# Designing a minibinder against pancreas/duodenum homeobox protein 1

A phenylalanine at the end of a helix, with acidic residues nearby, marks the site considered here. The target is pancreas/duodenum homeobox protein 1 from Thermodesulfobacteriota, possibly just one domain of it. All structures and outcomes below are computed predictions, untested by experiment.

Target sequence: MSNYHTVFNKELLLSVFPPERTDEFFEALFGGAEEGAYDIELSFVQGSEDQLEFSLDLLQRQGKCLVCSLTYGLPQVFSRHPIININKMVKELLLAVNKDSSTAKWKLNNTQEISKQKHSIPLIVTF

Starting binder, 66 residues in three helices: DPEIEEIFRRARDYLEEAYEKADGEKRFKLLILIHSLDYLRYLIKAGNTELAERVARRMIEILRQL

Modelled complex:
């Protein structure tokens, strides 16, 4: 699987983490999906023989304030969150490259500010 | 503020104990509540009272469903 960019295309990544998941997260948190300040989008960064790097991209919604949303605390929140469900995401991503998720490990790294409108939470999968 | 931190610690301990005993939908709701509590603590420390109030109100609604 040396051509990870072909496998982890936009269609696959949207199927793994659809925009409805973000709405469910904000519904559970605020009681209304429209109260959320960002969209969450799964993207692929790079991969090697034993590691894949993805990103949970936090994309500022029109008229909202991403930097006001305290995204630097989200890795701890997302890691156990039943709606975000990193375990399910990792299982589906590894299945796409014929890898068994039962022996894989993952972690979320600290939130990085890419721009005022985009923050990134790296998802590192090791297998 | 040590009094506020102690309130959060006790609330979190209570939710974690309930989570350990729960199954099914109740278990998922308790896990949502634990994460919402952590987010609420973060919002209060940051002074974001408006969002903190919304999170707290939603948590109460979820608690009533248990």
């Amino acid at each position: 699987m040396s051509n990870y960019h072909t496998v982890f295309n936009k269609e696959l990544l949207l199927s793994v983490f659809p925009p409805e998941r973000t709405d469910e997260f904000f519904e559970a948190l605020f009681g209304g999906a429209e109260e959320g300040a960002y969209d969450i989008e799964l993207s692929f960064v790079q991969g090697s023989e034993d590691q894949l790097e993805f990103s949970l991209d936090l994309l500022q919604r029109q008229g909202k304030c991403l930097v006001c949303s305290l995204t630097y605390g989200l890795p701890q929140v997302f890691s156990r969150h039943p709606i975000i469900n990193i375990n399910k995401m990792v299982k589906e991503l590894l299945l796409a490259v014929n890898k068994d998720s039962s022996t894989a490990k993952w972690k979320l790294n600290n939130t990085q500010e890419i721009s005022k409108q985009k923050h990134s939470i790296p998802l590192i999968v090791t297998f | 503020d040590p009094e506020i931190e102690e309130i959060f610690r006790r609330a979190r301990d209570y939710l974690e104990e309930a989570y350990e005993k729960a199954d099914g939908e109740k278990r998922f709701k308790l896990l949502i509540l634990i994460h919402s509590l952590d987010y609420l603590r973060y919002l209060i420390k940051a002074g974001n009272t408006e969002l903190a109030e919304r999170v707290a109100r939603r948590m109460i609604e979820i608690l009533r469903q248990l």

The binder's second helix runs from target Pro82 past Leu29 to Leu70, while its third covers target Phe30 and Glu35. Mutations are always in the binder. Each variant is built on and compared with the baseline, the best design so far, which changes only when a variant beats it.

1. Would Asn48His with Val55Ser be considered an affinity-maturing change? No, predicted affinity stays about flat. In the binder's loop, His48 hydrogen-bonds to the backbone of target Cys68 and meets Leu70. On the third helix, Ser55 keeps valine's contact with target Phe30 but loses Leu29. Gain and loss may cancel.

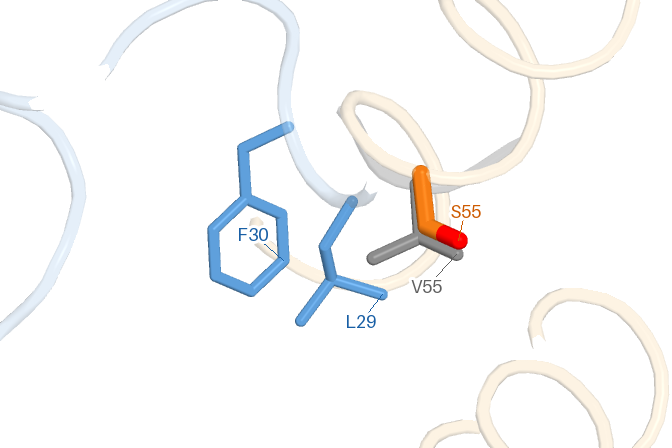
Val55Ser beside target Leu29 and Phe30, with the old side chain gray, the new one orange and target residues blue. Here and below, any dashes link polar atoms that lie close in one sampled model; the text counts only contacts that most of the models share.

2. What happens to binding in the His35Trp, Arg58Leu variant? It is predicted to go down, and no reliable pose emerges. His35, midway along the second helix, had rested against target Val77 and His81, where tryptophan may be too bulky. Leucine cannot replace the hydrogen bond from third-helix Arg58 to the backbone of target Glu27. Either mutation could be responsible.

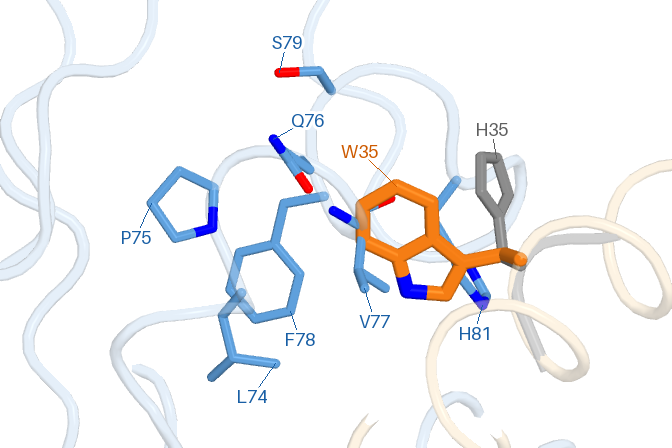
His35Trp overlaid on the baseline pose, near target Val77 and His81.

3. Does the Asn48Gln, Glu50Arg variant bind the target more tightly than the baseline? Yes, it is predicted to bind far more tightly. Gln48 hydrogen-bonds to the backbone of target Cys68, which asparagine only grazed. Early in the third helix, Arg50 replaces a glutamate with no lasting contact and forms a salt bridge with target Glu35, while binder Arg54 adds one with target Glu34. Positive charge plausibly suits this acidic patch, though neither mutation is tested alone. Both enter the baseline.

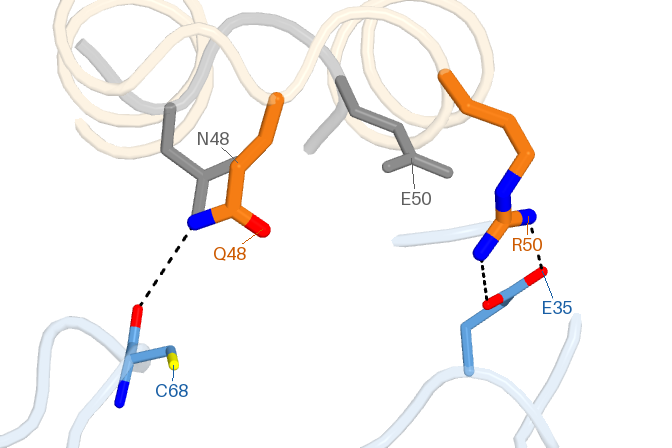
Asn48Gln and Glu50Arg with target Cys68 and Glu35.

4. Assuming the Phe28Thr, Tyr39Phe, Arg54Ile variant were built, would it beat the baseline? Probably not; it is expected to fall short. Early in the second helix, Thr28 keeps target Pro82 but loses Ile83. Farther along, Phe39 trades target Leu70 for Leu74 and Val77. Ile54 gives up arginine's salt bridges to target Glu34 and Glu35, a plausible cost that cannot be separated from the others here.

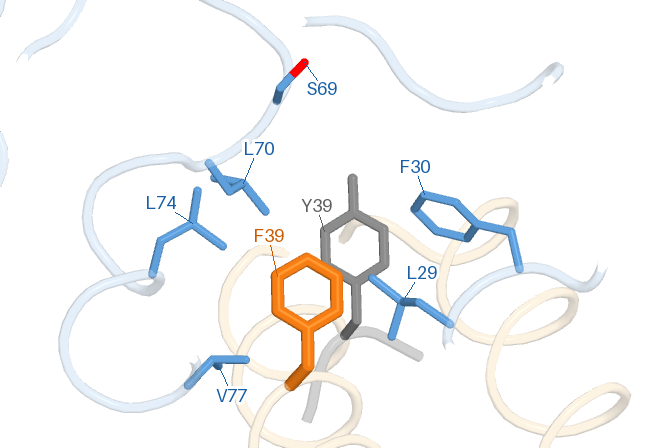
Tyr39Phe among target Leu29, Phe30, Leu70, Leu74 and Val77.

5. Does Arg58Asn favour or disfavour binding? The prediction is that it disfavours binding. Arginine lies across target Leu29, Phe30 and Gly31 and hydrogen-bonds to the Glu27 backbone. Asparagine bonds to the target's Ala28 backbone instead and packs only against Phe30. It seems too short to cover the end of this target helix.

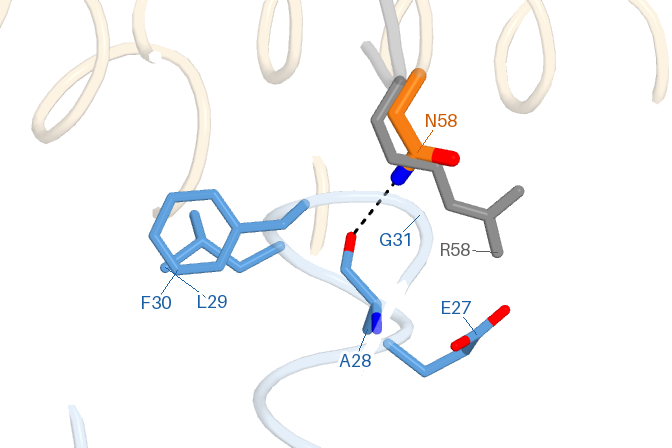
Arg58Asn beside target Glu27 through Gly31.

6. Would His35Arg, Ser36Leu and Arg58Leu together mature affinity? No, they are predicted to erode it severely, leaving no dependable pose. His35 had nestled among target Phe25, Leu29, Val77 and His81, while Ser36 just brushed Ala28 and Leu29. Larger side chains could crowd the second helix here, and Leu58 again removes a hydrogen-bond donor.

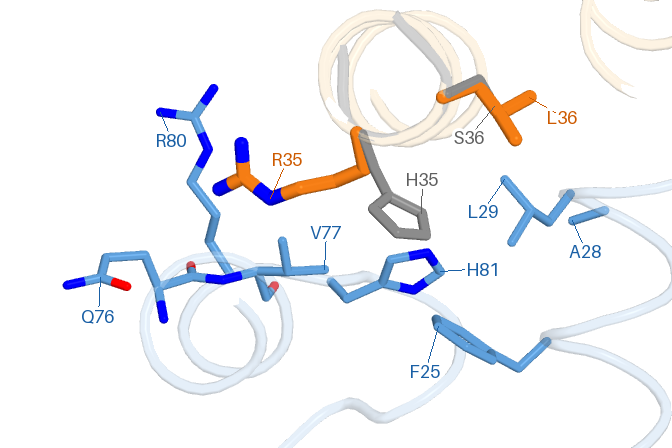
His35Arg and Ser36Leu overlaid on the baseline pose, near target Phe25, Ala28, Leu29, Val77 and His81.

7. What happens to binding with Leu31Val, Leu51Asn and Val55Ile? It is expected to drop sharply. On the second helix, Val31 keeps target Pro82 but loses Arg80. On the third, Ile55 preserves valine's contacts, whereas Asn51 only skims target Phe30, which leucine packed against. The salt bridges from binder Arg50 to target Glu35 and from Arg54 to Glu34 also vanish. Losing hydrophobic cover over Phe30 may unsettle this region, but the mutations are not separated.

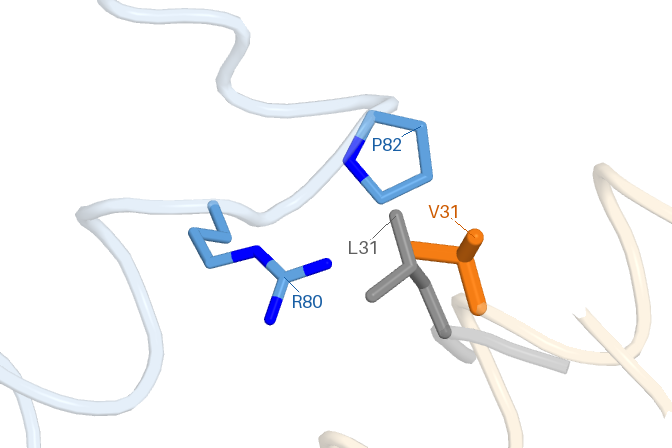
Leu31Val beside target Arg80 and Pro82.

8. Does Tyr39Phe alone bind more tightly than the baseline? No; predicted binding is weaker. Without its hydroxyl, the ring stays on target Leu29 and Phe30 but swaps Leu70 for Leu74. Binder His35 also leaves target Phe25 and Val77 for Arg80. Tyrosine makes no steady hydrogen bond to the target in this baseline, so the cost may lie in repacking.

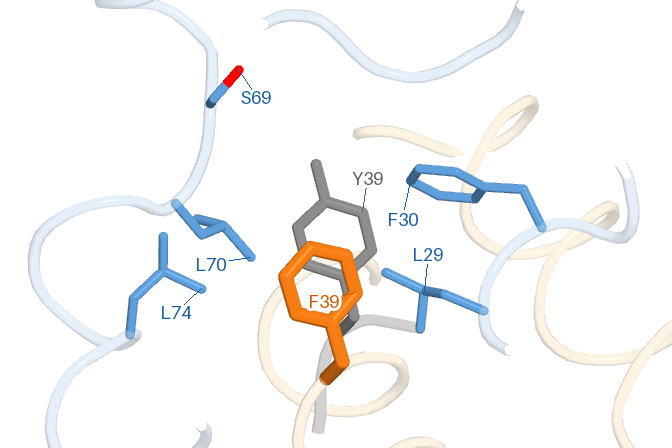
Tyr39Phe with target Leu29, Phe30, Leu70 and Leu74.

9. Would a variant carrying Leu43Ala and Arg58Asn outdo the baseline? Probably not; it is predicted to bind less well. Position 43, on the second helix, has little contact with the target either way. Asn58 hydrogen-bonds to the backbones of target Ala28 and Leu29 but misses Glu27 and Gly31. The pose shifts, breaking the salt bridge from first-helix Glu16 to target Arg80. The result agrees with Arg58Asn alone.

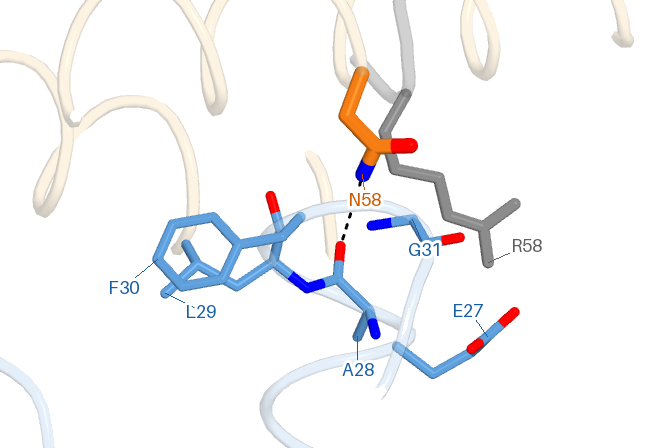
Arg58Asn along target Glu27, Ala28, Leu29, Phe30 and Gly31.

10. How do Ser36Phe, Tyr39Trp and Val55Phe bear on binding? They are predicted to disfavour it strongly, and the binder finds no convincing pose. All three original residues lie against or beside target Leu29, and Tyr39 and Val55 also touch Phe30. Enlarging them together probably overfills the space.

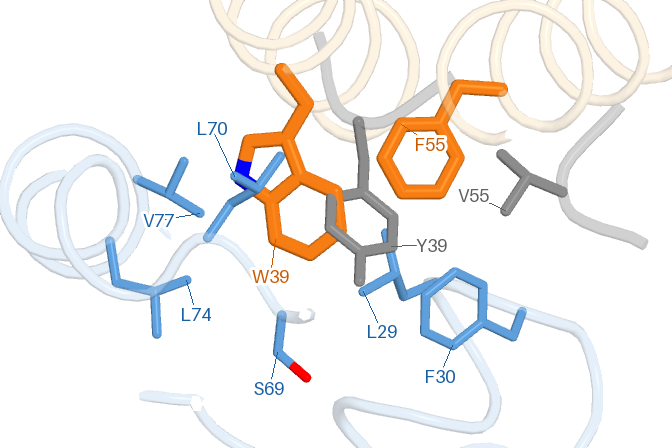
Tyr39Trp and Val55Phe near target Leu29, Phe30 and Leu70.

11. Would Arg54Ile count as an affinity-maturing mutation? No, it erodes predicted affinity. Isoleucine packs against target Phe30 and Glu35, but cannot reproduce arginine's salt bridges to Glu34 and Glu35 or its hydrogen bond to the Phe30 backbone. Binder Leu51 also slips off target Phe30. This acidic edge appears to want more than hydrophobic contact.

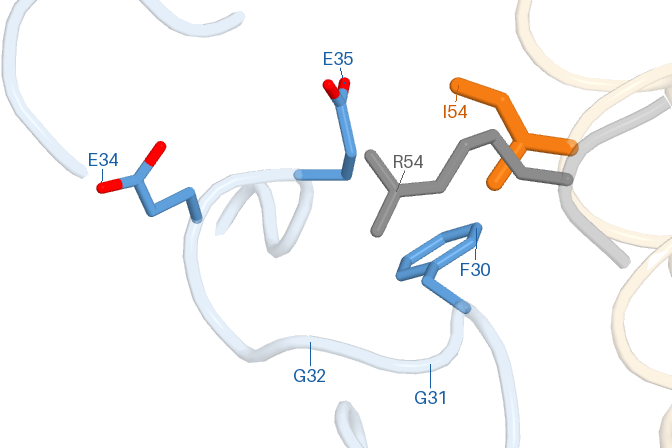
Arg54Ile beside target Phe30, Glu34 and Glu35.

12. What happens to binding in the Leu31Asn variant? Modelled binding falls. Asparagine stays on target Pro82 and replaces leucine's packing against Arg80 with a hydrogen bond to its backbone. Meanwhile binder His35 loses target Phe25 and Val77. In this setting, the new bond apparently does not repay the lost packing.

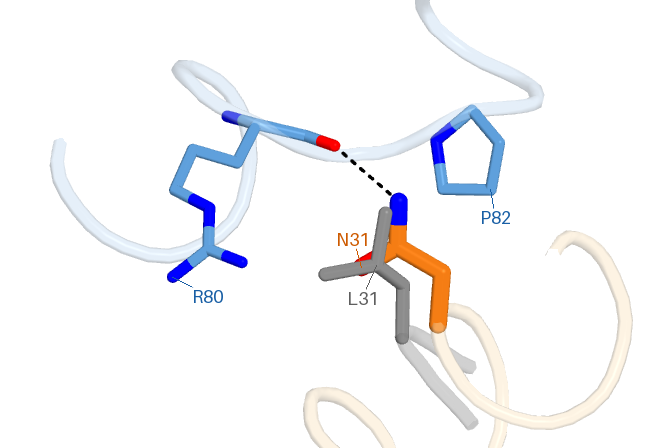
Leu31Asn with target Arg80 and Pro82.

13. Does the Phe28Val, Tyr39Phe variant hold the target more tightly than the baseline? No, predicted binding is essentially unchanged. Val28 keeps target Pro82 and loses Ile83, while Phe39 retains tyrosine's contacts with target Leu29, Phe30 and Leu70. That preserved packing may be why the pair fares better than Tyr39Phe alone, but the contacts do not show how valine would bring it about.

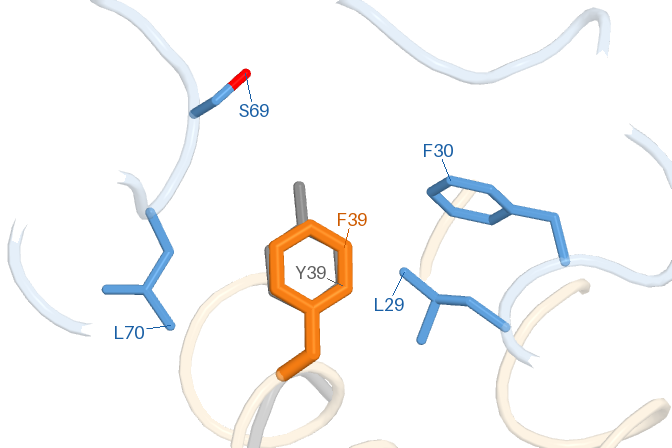
Tyr39Phe against target Leu29, Phe30 and Leu70.

14. If built, would the Ile32Val, Tyr42Phe, Arg54Phe variant beat the baseline? Probably not; it is predicted to fall far short, with no trustworthy pose. On the second helix, Ile32 had touched target Ala28, and Tyr42 had hydrogen-bonded to the backbone of target Cys68. Neither phenylalanine can make its predecessor's polar contacts, including Arg54's salt bridges. Those losses may add up.

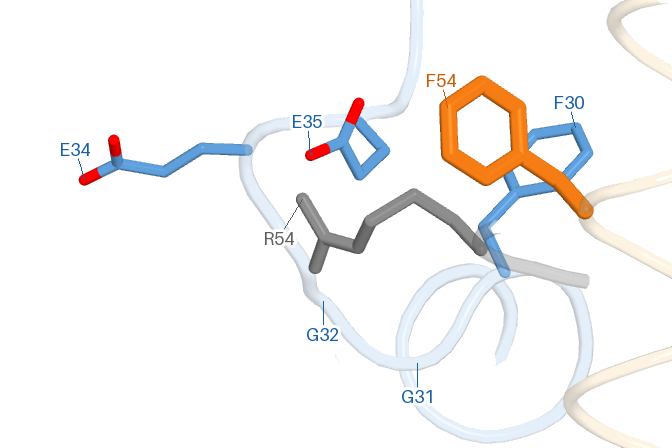
Arg54Phe near target Phe30, Glu34 and Glu35.

15. Does His35Gln favour or disfavour binding? It is predicted to favour binding greatly. Glutamine keeps target His81 and gains Arg80, while leaving Phe25, Leu29 and Val77. Binder Asp38 now hydrogen-bonds to target Gln76, and binder Tyr39 bonds to the Ser69 backbone and packs on Leu74. A slim, flexible, neutral side chain may let the second helix seat better. His35Gln joins the baseline.

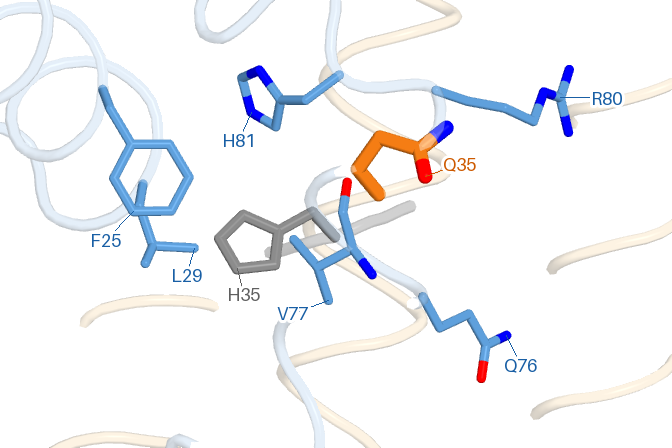
His35Gln among target Phe25, Leu29, Val77, Arg80 and His81.

16. Would Leu31Asn, Asp38Val and Tyr39Phe together mature affinity? Yes, predicted affinity improves. Asn31 hydrogen-bonds to the backbone of target Arg80. Val38 exchanges aspartate's hydrogen bond to target Gln76 for packing against Gln76 and Val77. Phe39 gives up target Ser69 and Phe30 but gains Leu70, alongside Leu29, Leu74 and Val77. Leu31Asn and Tyr39Phe each hurt the earlier baseline, so the gain may reflect a hydrophobic patch extended by Val38, the new setting around Gln35, or both. All three are carried forward.

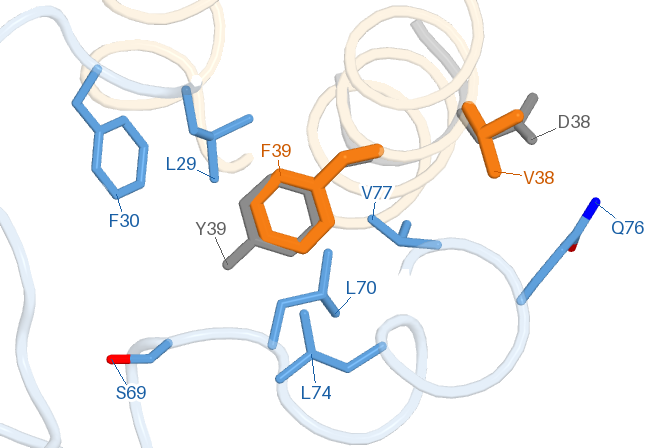
Tyr39Phe and Asp38Val with target Leu29, Leu70, Leu74, Gln76 and Val77.

17. What happens to binding with Ile32Tyr, Gln35Val and Tyr42Ser? It is expected to go down steeply. Tyr32 hydrogen-bonds to the backbone of target Ala28 but loses Pro82 and Ile83. Val35 keeps glutamine's partners. Ser42 hardly reaches target Leu70, whereas tyrosine covered Leu70, Gly73 and Gln76 and hydrogen-bonded to Gln76. Thinner packing at both ends of the second helix is a plausible cause.

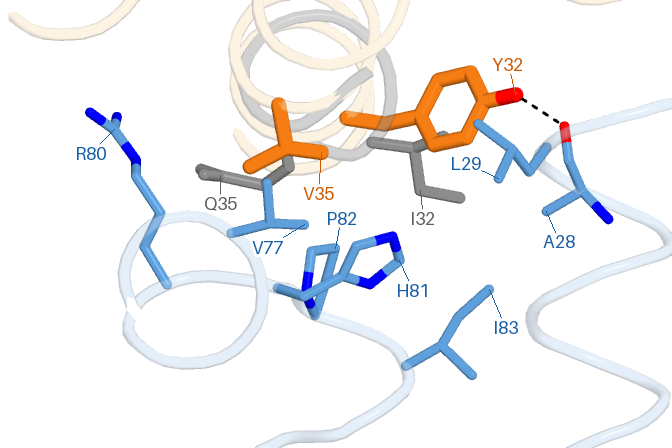
Gln35Val and Ile32Tyr near target Ala28, Arg80, His81, Pro82 and Ile83.

18. Does the Arg12Asp, Arg58His variant bind more tightly than the baseline? No, binding is expected to be about the same. Asp12 removes a first-helix positive charge near target Arg80 but makes no stable contact. His58 keeps the hydrogen bond to the target's Glu27 backbone and the packing on Phe30 and Gly31. Histidine may therefore stand in for arginine better than asparagine does, though it is not tested alone.

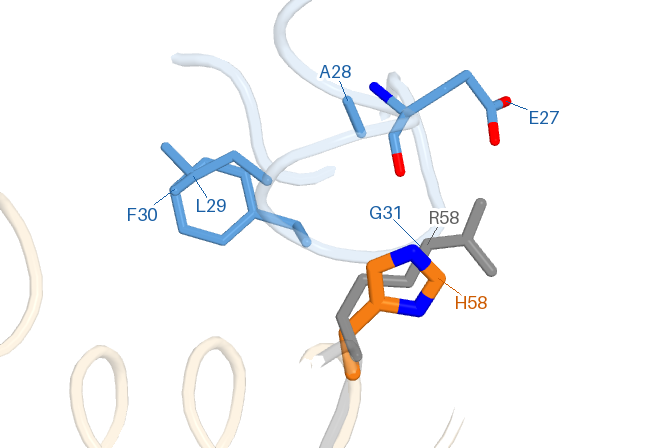
Arg58His beside target Glu27, Ala28, Phe30 and Gly31.

The best design overall is variant 16, carrying Leu31Asn, His35Gln, Asp38Val, Tyr39Phe, Asn48Gln and Glu50Arg. Its interface is modelled with confidence, and it is predicted to bind far better than the starting design.

Final binder: DPEIEEIFRRARDYLEEAYEKADGEKRFKLNILIQSLVFLRYLIKAGQTRLAERVARRMIEILRQL

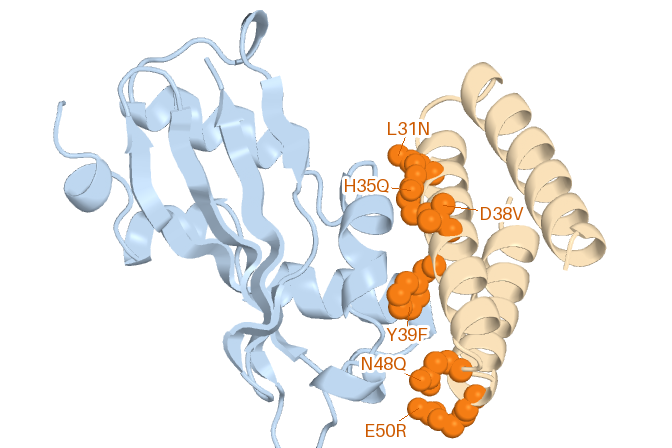
The final complex, with the target pale blue, the binder pale orange and side chains that differ from the start shown as orange spheres.

Against this target, the predictions favour a closely fitted hydrophobic centre with polar edges. Binder Phe39, Leu51 and Val55 cover target Leu29 and Phe30 between them, Val38 meets target Val77, and Tyr42 spans target Leu70 to Gln76. Along the target's Arg80 to Ile83 loop, the favoured residues are a hydrophobic Ile32 and a neutral, flexible Gln35, the clearest single improvement. Asn31 and Phe39 succeed only in combination with Gln35 and Val38.

At the edges, the predictions favour arginines at binder positions 50 and 54, facing target Glu35, with Gln48 accompanying Arg50. Position 58 appears to need a hydrogen-bond donor that reaches the target's Glu27 backbone, as arginine and histidine do. The predictions argue against hydrophobic replacements at 54 and asparagine at 58. With less certainty, since these mutations come only in groups, they also argue against leucine at 58, added bulk at 35 and 36, crowding around target Leu29, and small polar residues at 42 and 51.